# Substitutions in a minibinder against a thioredoxin-like fold protein

The target was a thioredoxin-like fold domain-containing protein from Pseudomonadota.

Target sequence: MNRRTFVVAGLLVGSMRLPAQAASALEVIYIGGSDCQPCKAWKNKYKAQWLASAEYRQVTWIEVEPPKLKEAYQERFWPGDLKPILDQLPRKSGTPRFLVVLDGKVVANELGVSHWTRIVEVLRKQLA

Starting binder sequence: DDDYYYYEDYEPYARNYLRQKQQQGQRFANEDEMVAALLRYLADQFGLDPDEVRPFVRYLLRR

Computed backbone of the complex, before any changes:
Amino acid sequence: MNRRTFVVAGLLVGSMRLPAQAASALEVIYIGGSDCQPCKAWKNKYKAQWLASAEYRQVTWIEVEPPKLKEAYQERFWPGDLKPILDQLPRKSGTPRFLVVLDGKVVANELGVSHWTRIVEVLRKQLA
Amino acid sequence: DDDYYYYEDYEPYARNYLRQKQQQGQRFANEDEMVAALLRYLADQFGLDPDEVRPFVRYLLRR
Repeated sequence: MNRRTFVVAGLLVGSMRLPAQAASALEVIYIGGSDCQPCKAWKNKYKAQWLASAEYRQVTWIEVEPPKLKEAYQERFWPGDLKPILDQLPRKSGTPRFLVVLDGKVVANELGVSHWTRIVEVLRKQLA
Repeated sequence: DDDYYYYEDYEPYARNYLRQKQQQGQRFANEDEMVAALLRYLADQFGLDPDEVRPFVRYLLRR
């Protein structure tokens, strides 16, 4: 129980800060609305599989889901540090939308439930 | 211009909307009214910006 007790508590925190995670930030952003029917369809079809996936465990998953889908692109519903991501979008309408962001740059932008599988394909290439 | 890929998920909803209106006896006075109704429907149901989706809607009506 020597200095290793300090390491045990620090190990959990220190292990989470491995250089690989700090060197590259890979984020996946879901843009939806609580009243969005296609968003519910995606949740019913894909969300459980996604949350159980290896890819999910390797990214930062962010949900932007205001009460009304028409509000999905209003800045007040976006975390303040994600405003630069919102500003990169060529289109600010439609839900569900999925973004893959690598080091602050949008590298994939897919609108609609049927295009979710392309997000998974992009992630597999980034993590390979 | 080539927005079909971007909005293709909404094509079945748009076509079903028109089919239902026809079955209910709805008649649009002209194509512009049909376009406006589709744009309003897509904005209300899916949050799509009418200006961004208008080319897609016109594409659907020409098929």

All structures and effects on binding described here were predicted by computation, not measured in a laboratory.

## Variant 1: Y13F

After Y13F, the predicted interface was about as stable as that of the starting design. The binder's Tyr13, in helix 1, had no consistent contact with the target, and neither did phenylalanine, which kept the ring without its hydroxyl. Elsewhere, binder Tyr6 gained packing against target Leu111, to no evident benefit. The starting design was retained.

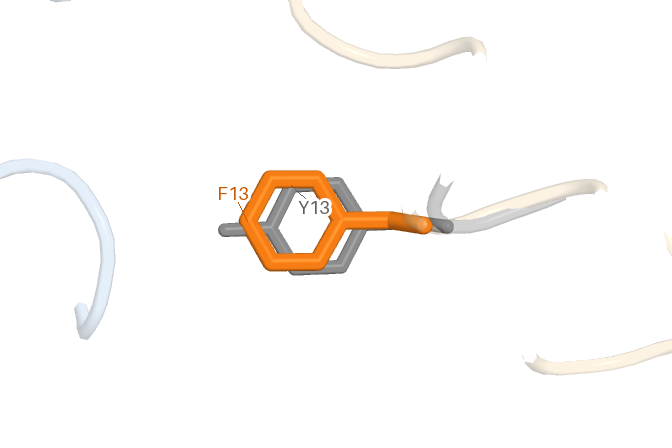
Close-up of Y13F, with the old side chain in gray and the new one in orange; target residues, otherwise blue, are too distant to be drawn. In every panel, a dashed line is a polar contact in that particular model; some don't hold up in repeat predictions, and the text doesn't count them.

## Variant 2: Y5V

With Y5V in place, predicted binding fell. In the binder's N-terminal loop, Tyr5 had hydrogen-bonded to target Glu110 and Arg118 and rested against target His115 and Arg118. With valine, the binder could no longer be placed reliably on the target. A short aliphatic side chain offered neither a broad ring nor a hydroxyl, which probably explained the loss. Tyr5 was kept.

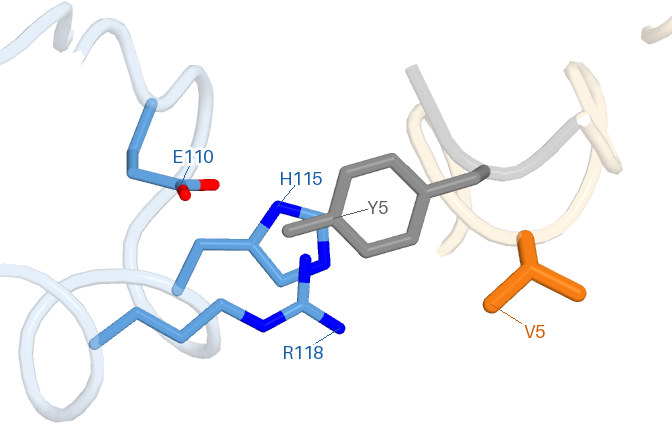
Close-up of Y5V with target Glu110, His115 and Arg118.

## Variant 3: E52L

In terms of modelled binding, the E52L variant was impaired. Binder Glu52, in helix 3, had packed against target Arg91 and hydrogen-bonded to target Ser93. The leucine variant gave no trustworthy arrangement of the complex from which to read new contacts. A hydrocarbon side chain, unable to accept a hydrogen bond or complement arginine's positive charge, was presumably a poor match for this polar target loop. The substitution was dropped.

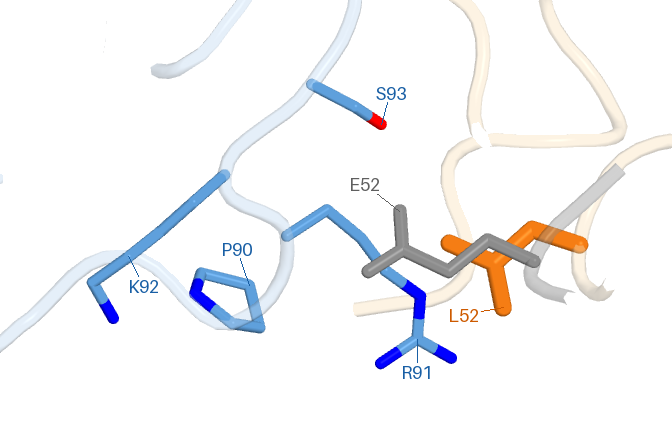
Close-up of E52L with target Pro90, Arg91, Lys92 and Ser93.

## Variant 4: L48F

Once the binder carried L48F, its complex was predicted to form far more readily. Leu48, in the loop between the binder's second and third helices, had packed only against target Gly94. Phenylalanine kept that contact and also reached target Ser93 and Leu111. Since glycine lacks a side chain, the flat ring plausibly found room to lie along the target backbone while meeting the hydrophobic leucine.

Elsewhere, binder Tyr6 gained packing against target Leu111, binder Tyr10 settled against target Gly112, and the backbone of binder Phe46 formed a hydrogen bond to target Thr95. Although binder Tyr5 lost its hydrogen bond to target Glu110, these changes suggested a closer overall fit. The L48F variant became the best design so far and the basis for the next comparison.

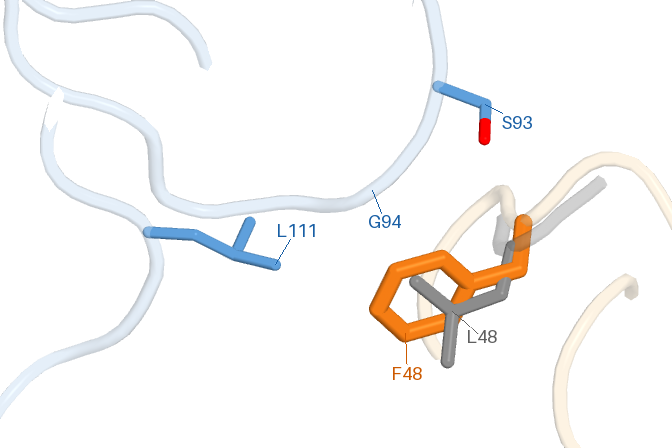
Close-up of L48F with target Ser93, Gly94 and Leu111.

## Variant 5: D2E

The modelled interface after D2E was about as stable as that of the best design so far. Neither aspartate nor glutamate engaged the target persistently from this position in the binder's N-terminal loop. Lengthening the side chain while preserving its charge apparently mattered little, and Asp2 stayed.

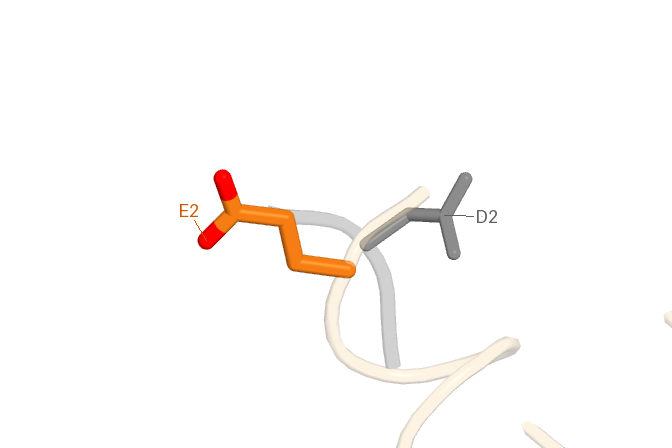
Close-up of D2E, with no target residue near enough to be drawn.

## Variant 6: E8R

With E8R, computed binding declined. Glu8, in the binder's first helix, had both hydrogen-bonded to and packed against target His115, whereas arginine found no lasting partner. Replacing a hydrogen-bond acceptor with a long, positively charged donor probably spoiled the pairing with histidine, and the positive charge of target Arg118 may have added to the mismatch. Glu8 was retained.

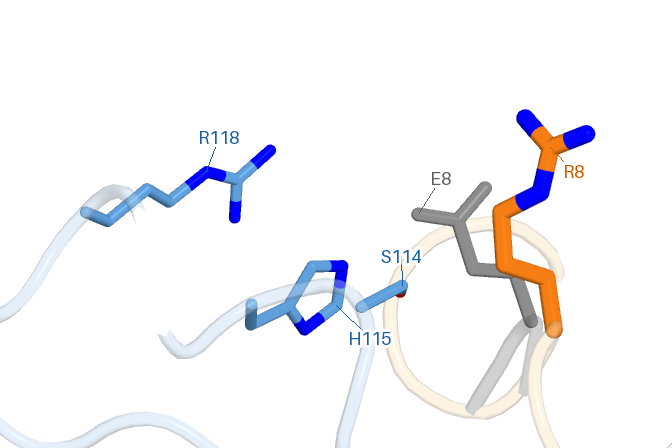
Close-up of E8R with target Ser114, His115 and Arg118.

## Variant 7: D44Q

The D44Q variant was impaired in predicted binding. Binder Asp44, in helix 2, had lain against target Lys70 and formed a salt bridge with it. Glutamine lost these interactions and only grazed target Leu69. Its amide was polar but neutral, so the likely cost was the missing charge pair. The substitution was not carried forward.

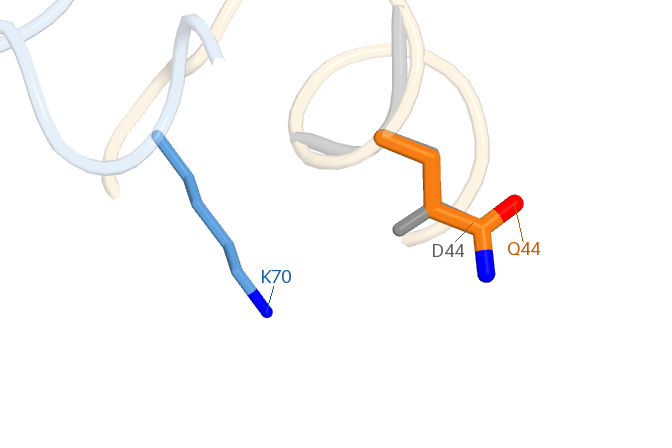
Close-up of D44Q with target Lys70.

## Variant 8: E52Q

When the binder underwent E52Q, its complex was expected to form far less readily. Like glutamate, Gln52 in the binder's third helix packed against target Arg91 and hydrogen-bonded to target Ser93, although binder Phe48 lost its packing against that serine. The contacts alone did not explain so large a decline. One possibility, consistent with E52L, was that the negative charge attracted target Arg91 even without a direct salt bridge. Glu52 stayed.

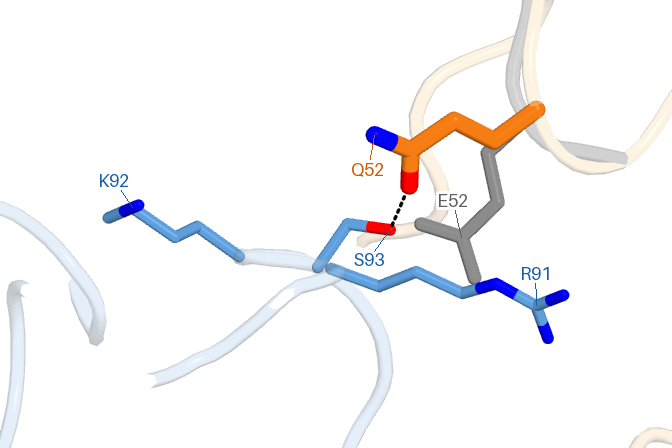
Close-up of E52Q with target Arg91, Lys92 and Ser93.

## Variant 9: F48R

After F48R, the computed interface was less stable. In the binder's loop, arginine still packed against target Ser93 and Gly94 and added a hydrogen bond to that serine's backbone. However, it gave up phenylalanine's contact with target Leu111 and brought a positive charge close to target Arg91 and Arg97.

The binder also moved on the target. Its Asp3 gained a salt bridge with target Arg97, and its Tyr5 packed against target Thr95 and hydrogen-bonded to that residue's backbone. Meanwhile, binder Tyr6 lost its packing against target Arg91 and Leu111 and its hydrogen bond to target Arg97. Charge repulsion and lost hydrophobic contact probably outweighed the gains, and Phe48 was kept.

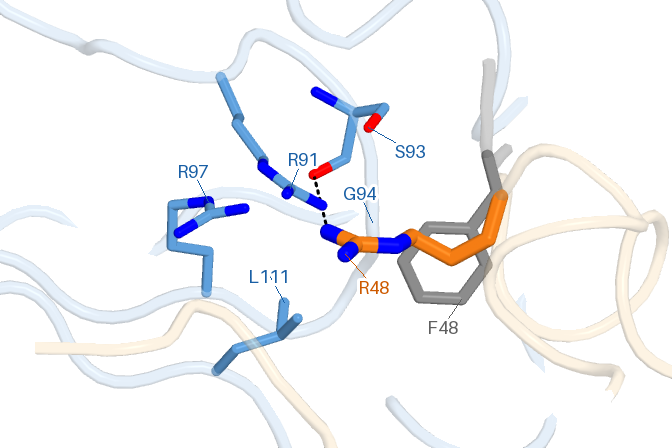
Close-up of F48R with target Arg91, Ser93, Gly94, Arg97 and Leu111.

## Variant 10: E52D

With E52D in place, predicted binding stayed roughly level. Though shorter, binder Asp52 preserved the packing against target Arg91 and the hydrogen bond to target Ser93. Glutamine had made the same contacts and fared much worse, so charge appeared to matter more than length at this helix 3 position. With no clear gain, the design kept Glu52.

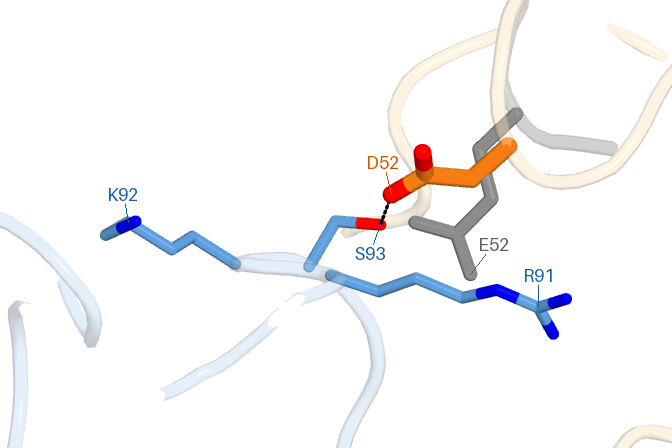
Close-up of E52D with target Arg91, Lys92 and Ser93.

## Variant 11: Y6V

In modelled binding, the Y6V variant was improved. From the binder's N-terminal loop, Tyr6 had packed against target Arg91 and Leu111 and hydrogen-bonded to target Arg97. Valine retained only the leucine contact. Nearby, binder Tyr5 gained packing against target His115, while binder Asp3 lost its salt bridge with target Arg91.

These mostly lost contacts did not readily explain the improvement. Perhaps a compact hydrophobic side chain was enough to cover target Leu111 and let the loop sit more comfortably. This variant, carrying L48F and Y6V, became the best design so far.

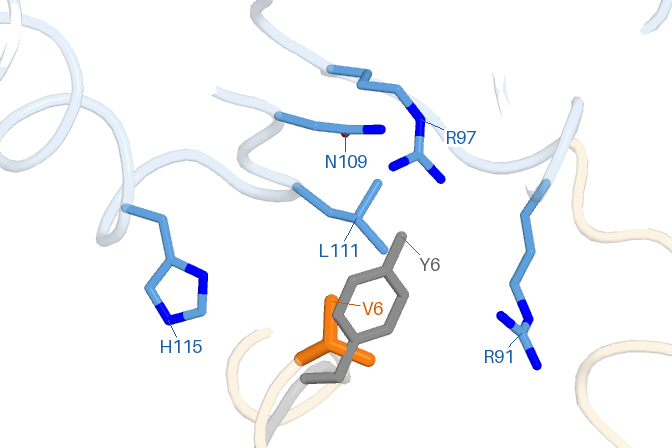
Close-up of Y6V with target Arg91, Arg97, Asn109, Leu111 and His115.

## Variant 12: Q45N

With the binder altered by Q45N, the complex was predicted to form about as readily as before. Binder Gln45, in helix 2, merely brushed target Leu69, and asparagine did the same. Shortening an amide side chain at the margin of the interface seemed to change little, and Gln45 remained.

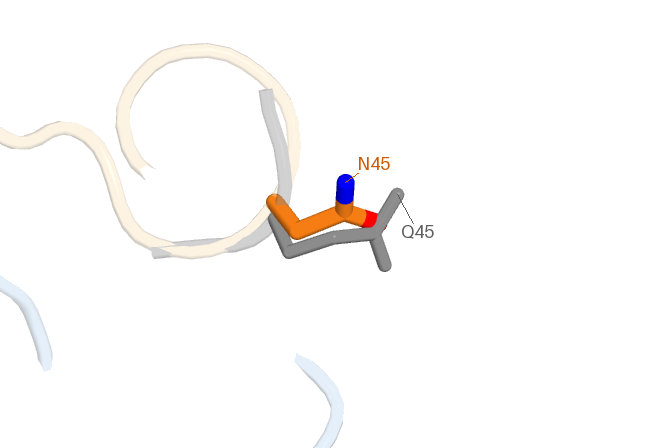
Close-up of Q45N, with no target residue close enough to be shown.

## Variant 13: Y10H

The predicted interface after Y10H was far less stable. Binder Tyr10, in helix 1, had hydrogen-bonded to the backbone of target Thr95 and packed against target Leu111 and Gly112. Histidine kept the hydrogen bond and the leucine contact but no longer packed against the glycine. Packing was also lost between binder Val6 and target Leu111, and between binder Glu8 and target His115.

The smaller, more polar ring probably filled the site less well and loosened its neighbours, a cost that the surviving hydrogen bond did not prevent. Tyr10 was retained.

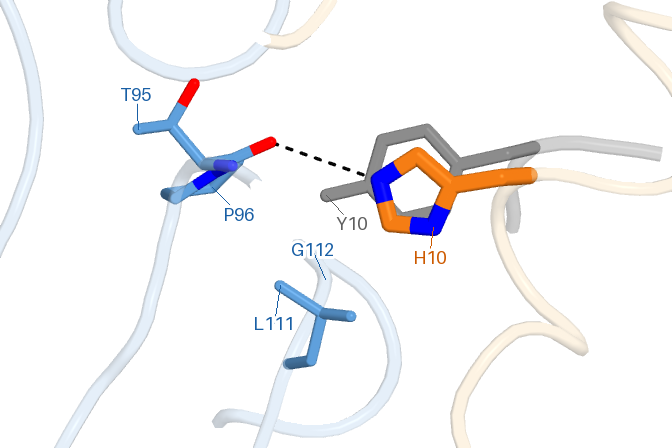
Close-up of Y10H with target Thr95, Pro96, Leu111 and Gly112.

## Variant 14: Y13F

With Y13F added to L48F and Y6V, computed binding held about level. In this background, binder Tyr13 in helix 1 made glancing contact with target Pro38, while phenylalanine had no regular partner. The hydroxyl again appeared dispensable, but removing it brought no advantage and the substitution was set aside.

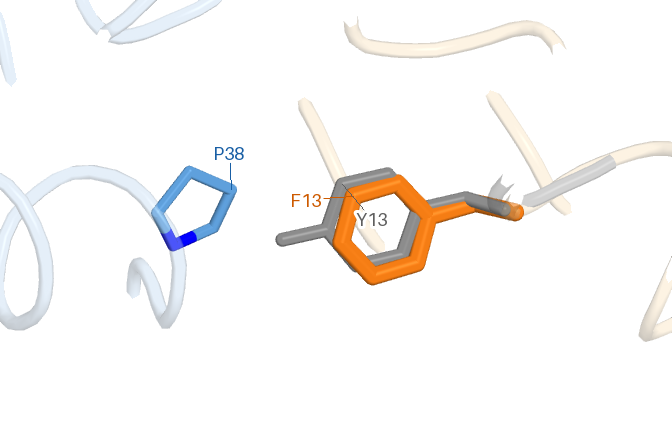
Close-up of Y13F with target Pro38.

## Variant 15: V6S

Predicted binding was impaired in the V6S variant. Val6 in the binder's N-terminal loop had packed against target Leu111, whereas serine only skimmed target Leu111 and His115. Serine was probably too small and polar to cover the leucine. Together with Y6V, this suggested that reducing bulk helped only while hydrophobic contact survived. Val6 was kept.

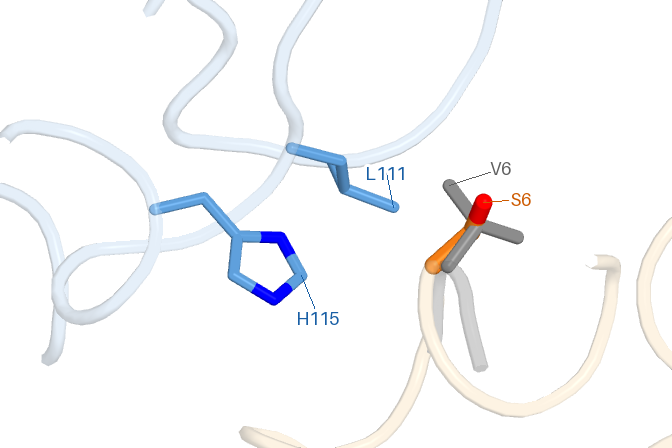
Close-up of V6S with target Leu111 and His115.

## Variant 16: D1E

After the binder underwent D1E, its complex was expected to form about as readily as before. Neither acidic residue maintained contact with the target from the tip of the binder's N-terminal loop, so the extra methylene presumably had little to act on. Asp1 stayed.

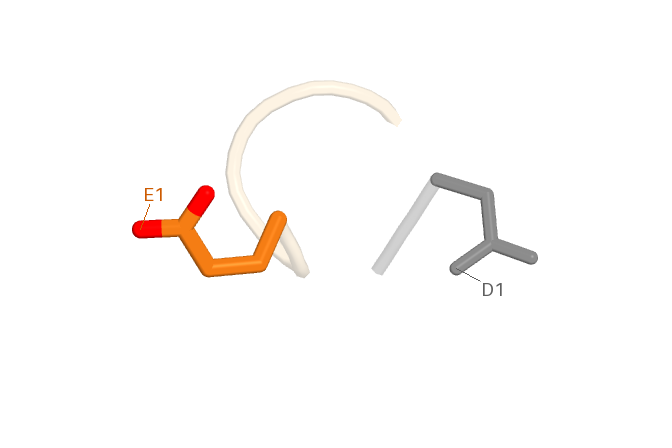
Close-up of D1E, with the old binder superimposed on the new pose and no target residue near enough to be drawn.

## Variant 17: N16Q

Following N16Q, the modelled interface was about as stable as before. Binder Asn16, in helix 1, had no sustained interaction with the target, and the longer glutamine established none. The position appeared to lie outside the interface, and the substitution was not adopted.

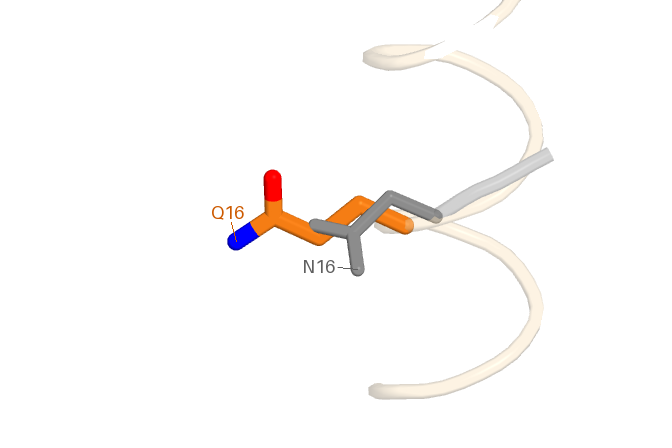
Close-up of N16Q, with no target residue close enough to appear.

## The final design: L48F and Y6V

The best design overall carried L48F and Y6V. Its predicted binding was far better than that of the starting design, and its interface was modelled with confidence.

Final binder sequence: DDDYYVYEDYEPYARNYLRQKQQQGQRFANEDEMVAALLRYLADQFGFDPDEVRPFVRYLLRR

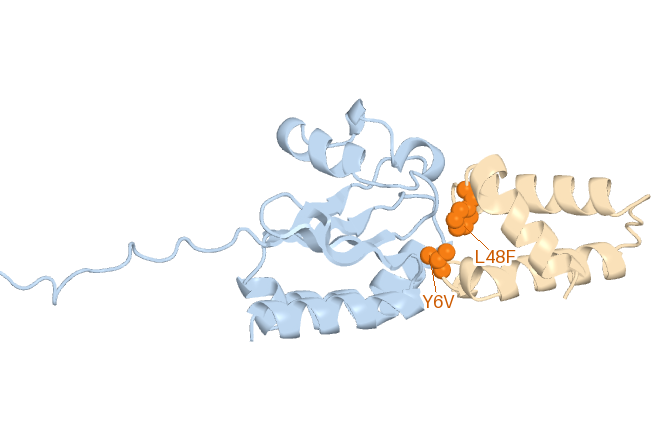
The whole final complex, with the target in pale blue, the binder in pale orange and the side chains changed by L48F and Y6V as orange spheres.

## What this target wanted from a binder

The predictions favored hydrophobic packing around target Leu111. At binder position 48, phenylalanine was preferred to leucine or arginine, apparently because it spanned target Ser93, Gly94 and Leu111. Binder position 10 strongly favored tyrosine over histidine, combining ring packing with a hydrogen bond to the backbone of target Thr95. Binder position 6 did best with the compact, nonpolar valine.

Around this patch, the predictions favored acidic binder residues: Asp44 opposite target Lys70, Glu8 against target His115, and glutamate or aspartate at position 52 beside target Arg91 and Ser93. They also favored tyrosine over valine at binder position 5, against target His115 and Arg118.

Other contacts in the final model were never tested by substitution. Binder Asp9 hydrogen-bonded to target Val113 and Ser114, and binder Phe46 packed against target Pro38. The backbone of binder Phe46, Gly47 and Asp49 hydrogen-bonded to target Thr95, Gly94 and Ser93, respectively.

On the binder, the predictions argued against arginine at positions 8 and 48, neutral replacements at 44 and 52, smaller side chains in place of the tyrosines at 5 and 10, and a small polar residue at 6. Conservative substitutions at binder positions 1, 2, 13, 16 and 45, which had little or no contact with the target, offered no clear predicted gain.